# Minibinder variants against chemotaxis protein CheE

The target was chemotaxis protein CheE from Brevundimonas.

Target sequence: MTTGSDKARLFKVRPAIADQIRLPGGKKVGEAVAAADAALDDQRASAVEGLVQGVERLEALCRERSDEDFASIYPIAAHLAGTAGFFETGPFYRAVYSLCELTEKLGGAGRRDWSSVDVHVRSLRLILTTGFEDGPEAKAVLDGLSSLVRRVEAAP

Starting binder sequence: MREKFEKFYKDSRKVVKIFLQDGKGEITIEDLEKELNKLLDELMEDIQEEIREKGDEITDLRKENLQLFFNGARDFIKRLLEFSRRMAQ

In silico complex, binder last:
């Protein structure tokens, strides 16, 4: 009852908000659009710097492989996932989400498989250095991560 | 579940962009906040329903991990509102 009808009403309200940007406003509307796009571009650049720093933290954890630090992986990855999801990072978001899934499953099983985590983190670094391109190479990486997570799920 | 988060982020970007492009200032920060929080509430409901449909066991670790994702989304909304408020001045 509440799923279809109420969501349809919310979408109707959102079109009303969208229609407001089409009201007569002359040059102010055009200037506001350009300013909004520039501000969002600046925020995206800052967010990417944060992604780089987050991957550096994950890489340091993978070099140390301290079992005491294993629980720290999920909070770092989850924070990166939020940033990566909002700023349209394509394969990076998918890879970091896969890392969240991996570490949740491992934690629930009481396992600390640093090899599987390291593969994910190396994949994140590769995606960063290739500029977030969503092509055949990124697809191959993501397919590999998906296969790895499935193998972890199947392990006795 | 990943796709539901993707939809949330995509919709949130659209709503923020509409607000920032409002040259007449007819959309208030309160309107923006209300709409972003509605999107988050919808996401949370959709995620909880997916968990129930799969019959997944909800552990303390699972609850804690989902809360980290949701708190991250709330914190992101707060930062977006602060940014949007500054740009509206």
């Amino acid at each position: 009852m509440t799923t279809g009808s109420d969501k349809a009403r919310l979408f109707k309200v959102r079109p009303a908000i969208a229609d407001q940007i089409r009201l007569p406003g002359g040059k102010k509307v055009g200037e506001a659009v350009a300013a909004a796009d520039a501000a969002l571009d600046d925020q995206r650049a800052s967010a990417v710097e944060g992604l780089v720093q987050g991957v550096e933290r994950l890489e340091a954890l993978c070099r140390e492989r301290s079992d005491e630090d294993f629980a720290s992986i999920y909070p770092i990855a989850a924070h990166l996932a939020g940033t990566a999801g909002f700023f349209e990072t394509g394969p990076f978001y998918r890879a970091v989400y896969s890392l969240c899934e991996l570490t949740e499953k491992l934690g629930g099983a009481g396992r600390r498989d640093w090899s599987s985590v390291d593969v994910h983190v190396r994949s994140l670094r590769l995606i960063l250095t290739t500029g977030f391109e969503d092509g055949p190479e990124a697809k191959a990486v993501l397919d590999g991560l998906s296969s790895l997570v499935r193998r972890v799920e199947a392990a006795p | 579940m990943r796709e539901k988060f993707e939809k949330f982020y995509k919709d949130s970007r659209k709503v923020v962009k509409i607000f920032l492009q409002d040259g007449k200032g007819e959309i208030t920060i309160e309107d923006l906040e209300k709409e972003l929080n509605k999107l988050l509430d919808e996401l949370m409901e959709d995620i909880q329903e997916e968990i129930r449909e799969k019959g997944d066991e909800i552990t303390d670790l699972r609850k804690e991990n989902l809360q980290l994702f949701f708190n991250g989304a709330r914190d992101f909304i707060k930062r977006l509102l602060e940014f949007s408020r500054r740009m509206a001045q």

All structures and outcomes here came from computational prediction, and none was measured in an assay.

## 1. S12A

For the binder carrying S12A, predicted association with the target was on par with the starting sequence. In binder helix 1, serine and alanine both rested against target F86, so the hydroxyl appeared dispensable. Elsewhere, binder R2 stopped packing against target R94. The starting design remained the parent sequence.

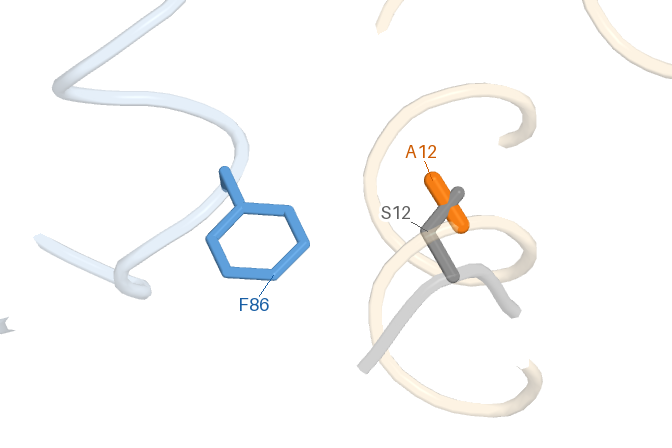
S12A beside target F86, with the old side chain in gray, the new one in orange and target residues in blue. Only one of the repeated predictions is pictured each time, with dashes for its possible hydrogen bonds; a bond that most other predictions lack is treated as absent in the text.

## 2. K24M

K24M was predicted to be a probable wash. The lysine, in a binder loop, had touched target L23, whereas methionine found no lasting partner. That loop contact seemed to contribute little, and the mutation was not kept.

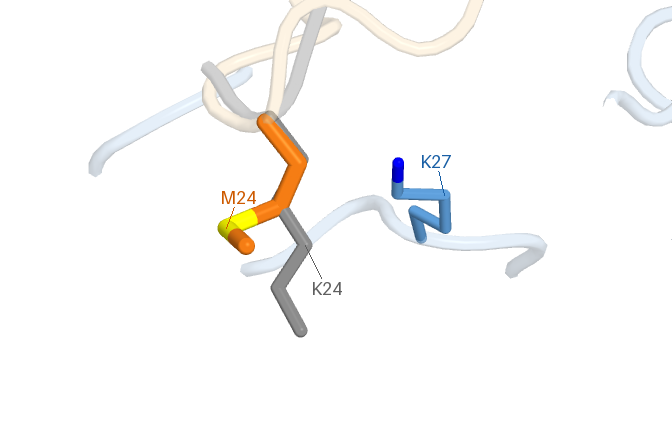
K24M with target K27, the old binder laid onto the new pose.

## 3. F83N

On a quick computational pass, F83N seemed binding-neutral. The phenylalanine in binder helix 3 had lain against target A39, L40 and Q43, while the smaller, polar asparagine only grazed A39 and Q43. The pose shifted, binder R2 lost its backbone hydrogen bond to target Y93, and binder Q21 left target V33. The contacts did not explain why these losses were tolerated. The parent sequence kept F83.

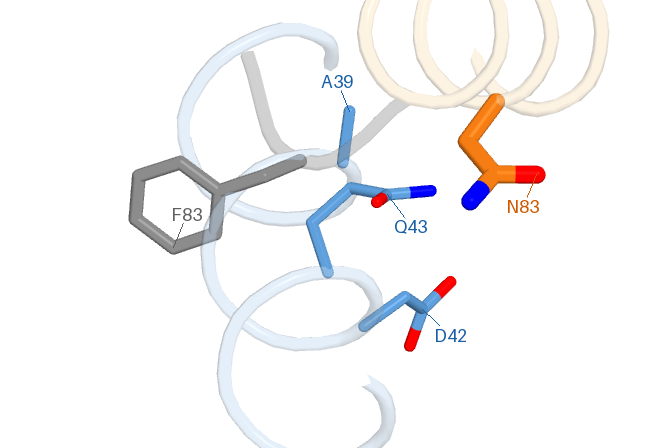
F83N with target A39, D42 and Q43, the old binder laid onto the new pose.

## 4. L39Y

The L39Y variant was expected to bind about as well as the parent sequence. Neither leucine nor tyrosine at this site in binder helix 2 made a stable contact with the target, so the added ring probably had nothing to engage. Leucine stayed.

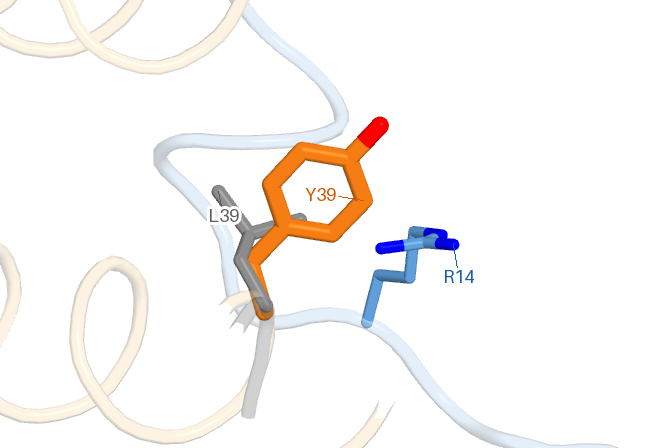
L39Y shown with target R14.

## 5. F69L

The computed binding call for F69L was a gain. In binder helix 3, phenylalanine had contacted target Y74, A78, A81, Y97 and C100, while leucine in this model settled against A78 alone. Binder N65 gained a hydrogen bond to target E104, and binder R2 lost its backbone hydrogen bond to target Y93 and its packing against target R94.

The ring may have been too bulky for this patch, with the smaller, still hydrophobic leucine letting the helix sit more comfortably. F69L entered the parent sequence.

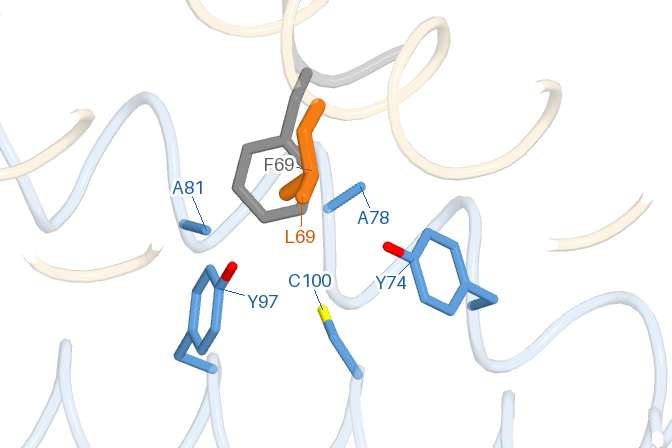
F69L among target Y74, A78, A81, Y97 and C100.

## 6. V15A

With V15A, the binder was predicted to hold the target about as strongly as before. Valine in binder helix 1 had no persistent target contact, but alanine touched target I21. Binder D11 also reached that isoleucine, binder K14 hydrogen-bonded to its backbone, and binder I18 met target Q20. These additions brought no evident benefit, and valine was retained.

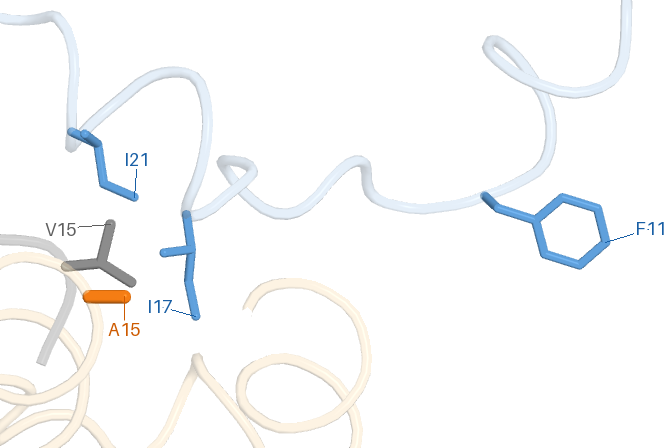
V15A with target F11, I17 and I21.

## 7. S12R

For the binder carrying S12R, predicted association was strongly disfavored relative to the parent sequence. Serine in binder helix 1 had sat against target F86, but the arginine variant could not be placed reliably on the target, leaving no new contacts to inspect. Since alanine had been tolerated, the likeliest reading was that a long, charged side chain did not fit the space beside the target's ring. The mutation was dropped.

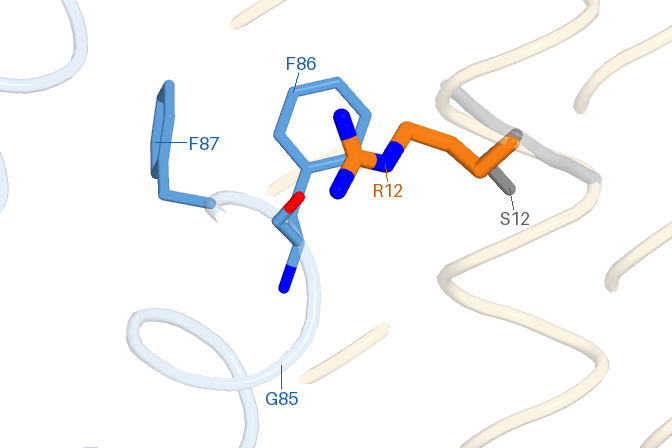
S12R with target G85, F86 and F87, the variant laid onto the earlier design's pose.

## 8. L80M

L80M was modelled as a probable improvement. Both side chains reached target F86 from binder helix 3, and the variant also brought binder Y9 against target Y93. Methionine is unbranched and more flexible than leucine, so it may have conformed better to the aromatic surface while keeping the contact nonpolar. L80M joined F69L in the parent sequence.

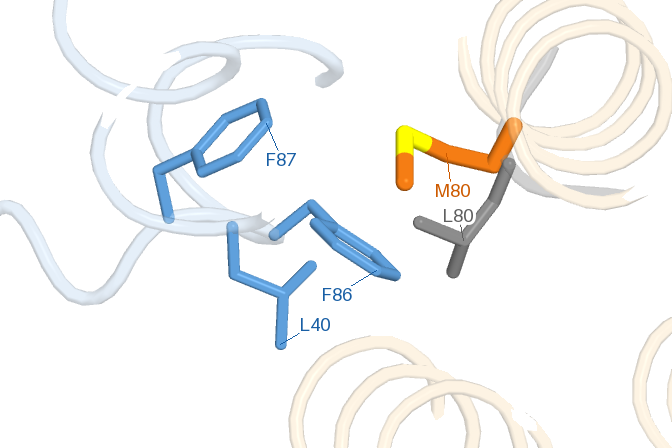
L80M with target L40, F86 and F87.

## 9. L68G

A quick computational pass on L68G suggested that it hurt binding. Leucine in binder helix 3 had covered target Y74 and P75, and glycine held neither. Neighboring binder L69 also lost the contact with target Y74 that it made in the parent sequence. Binder R2 gained packing and a backbone hydrogen bond with target Y93, apparently too little to compensate. The lost hydrophobic cover was a plausible cause, and glycine may also have loosened the helix. L68 stayed.

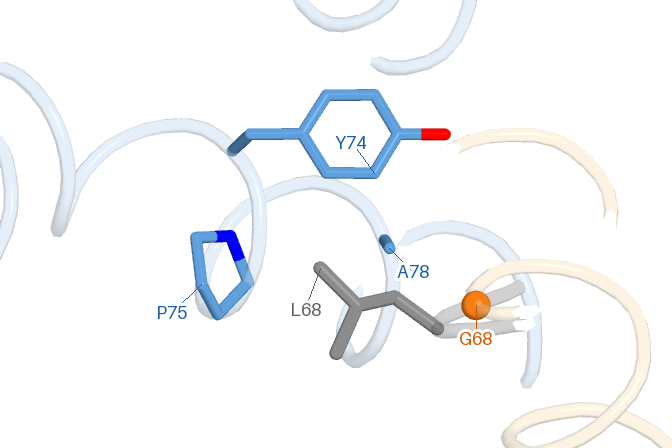
L68G with target Y74, P75 and A78.

## 10. R2Y

The R2Y variant was expected to bind about as tightly as the parent sequence. Arginine, early in binder helix 1, had placed its positive charge near target R94. Tyrosine removed that pairing of like charges, kept the packing and backbone hydrogen bond with target Y97, and added packing against target Y93 and R94. However, the pose shifted and binder I18 lost target I17, which may have offset any local benefit. The mutation was not adopted.

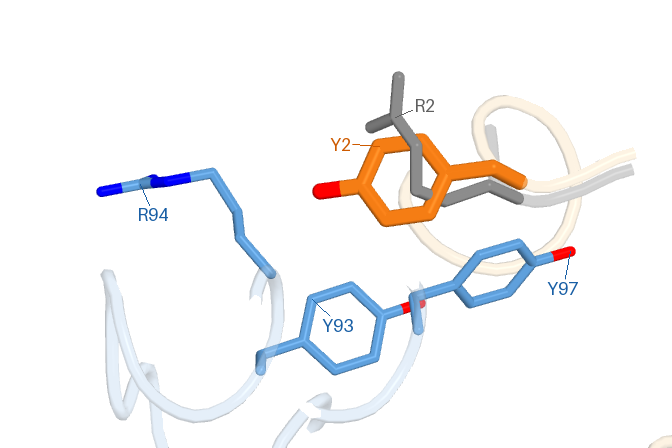
R2Y with target Y93, R94 and Y97.

## 11. E26Q

The computed binding call for E26Q was no change. This binder loop position had no consistent target partner as glutamate or glutamine, so its charge appeared unimportant to the interface. The pose moved, and binder R2 picked up a backbone hydrogen bond to target Y93. The parent sequence was left as it was.

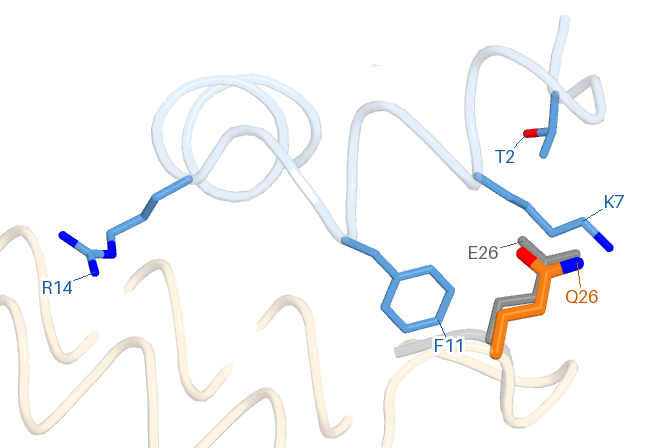
E26Q with target T2, K7, F11 and R14.

## 12. E6F

With E6F, the binder was predicted to bind about as strongly as the parent sequence. Glutamate in binder helix 1 had leaned on target Y93. Phenylalanine did so too and added a backbone hydrogen bond to it, and binder R2 gained both kinds of contact with the same tyrosine. In exchange, binder Y9 lost target Y93, binder R13 lost its hydrogen bond to the backbone of target F86, and binder L68 lost target P75. The trade appeared even, and E6 was kept.

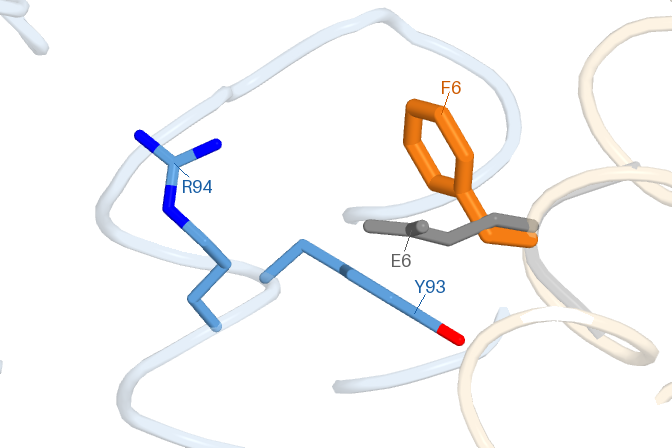
E6F with target Y93 and R94.

## 13. Q21A

For the binder carrying Q21A, modelled association was level with the parent sequence. Glutamine in binder helix 1 had touched target V33 and A36, while alanine reached only V33. Binder M87 lost target A39, and binder R2 gained packing and a backbone hydrogen bond with target Y93. The amide seemed unnecessary, but removing it offered no advantage, so Q21 remained.

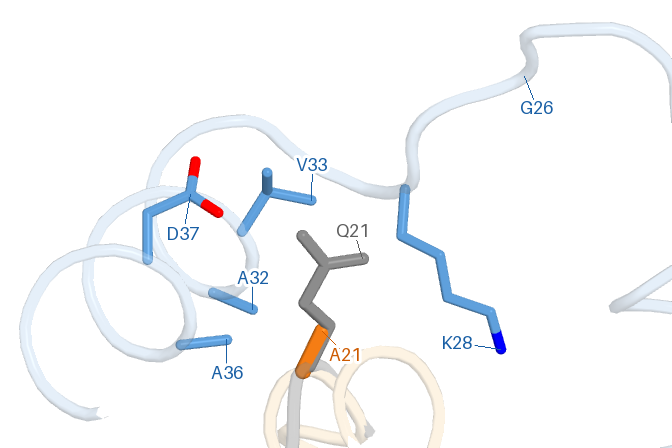
Q21A with target G26, K28, A32, V33, A36 and D37.

## 14. F76I

F76I was predicted to be a probable improvement. Isoleucine in binder helix 3 met the same target residues as phenylalanine had: T83, F86 and F87. The difference appeared a helical turn away, where binder R79 formed hydrogen bonds to target Q43 and S46 and lay against target A47. The more compact side chain may have preserved the hydrophobic fit while letting the arginine reach these partners. F76I was carried into the parent sequence.

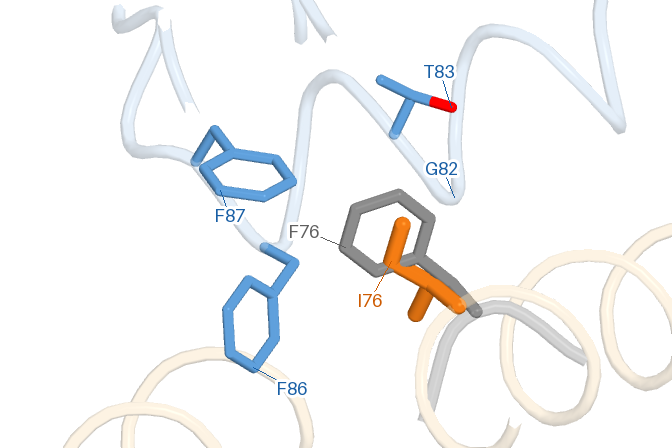
F76I with target G82, T83, F86 and F87.

## 15. R2F

On a quick computational pass, R2F seemed neutral for binding. Like tyrosine at this site in binder helix 1, phenylalanine removed the positive charge near target R94, packed against target Y93, R94 and Y97, and kept the backbone hydrogen bond to Y97. Binder E6 lost its contact with target Y93. As neither aromatic replacement helped, repulsion here was probably a minor burden. R2 was retained.

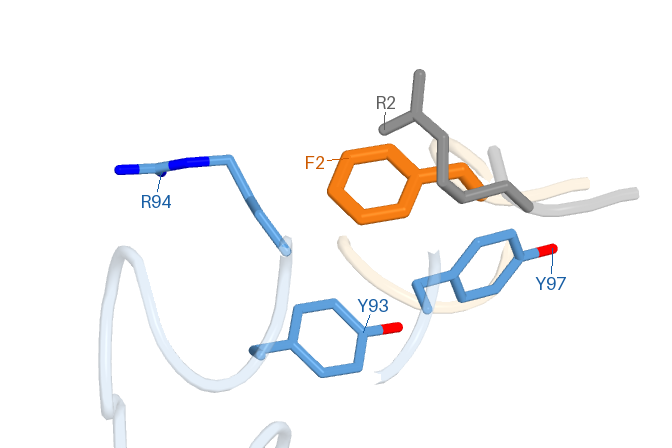
R2F with target Y93, R94 and Y97.

## The resulting design and what the predictions favor

The best design carried F69L, L80M and F76I. It was predicted to bind far better than the starting sequence, and its interface was modelled with confidence.

Final binder sequence: MREKFEKFYKDSRKVVKIFLQDGKGEITIEDLEKELNKLLDELMEDIQEEIREKGDEITDLRKENLQLLFNGARDIIKRMLEFSRRMAQ

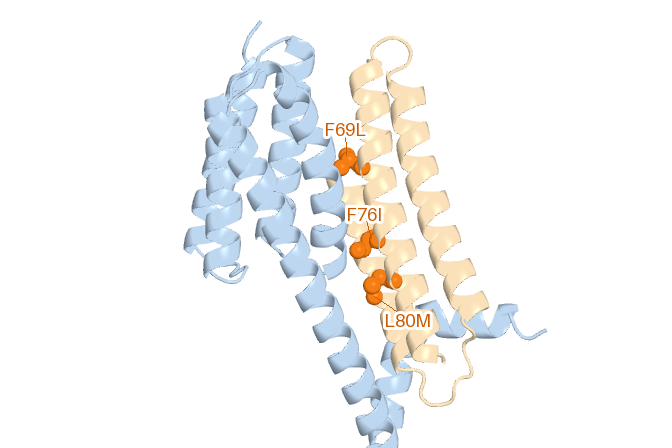
The whole final complex, with the target in pale blue, the binder in pale orange and the side chains that differ from the start as orange spheres.

The predictions favor a binder whose helices 1 and 3 enclose target F86. From helix 1, binder Y9, S12, R13 and V16 surrounded that residue, with R13 also hydrogen-bonding to the target backbone and forming a salt bridge with target E88. Of these, only position 12 was varied, and it suited a small side chain, either serine or alanine.

On binder helix 3, the predictions favor medium-sized nonpolar side chains: leucine at 68 against target Y74 and P75, leucine at 69 against target Y74, A78 and Y97, and isoleucine at 76 and methionine at 80 against target F86 and F87. Polar contacts flanked this strip, from binder R62 and N65 to target E104, and from binder R79 to target Q43 and S46, although no mutation tested them directly.

The choices to avoid, by these predictions, are arginine at binder position 12 above all, glycine at 68, and the bulkier phenylalanine at 69 or 76. The substitutions tried at binder positions 2, 6, 15, 21, 24, 26, 39 and 83 made little difference, even when they added contacts. Predicted binding seemed to depend more on how well the central side chains fitted than on how much of the target they touched.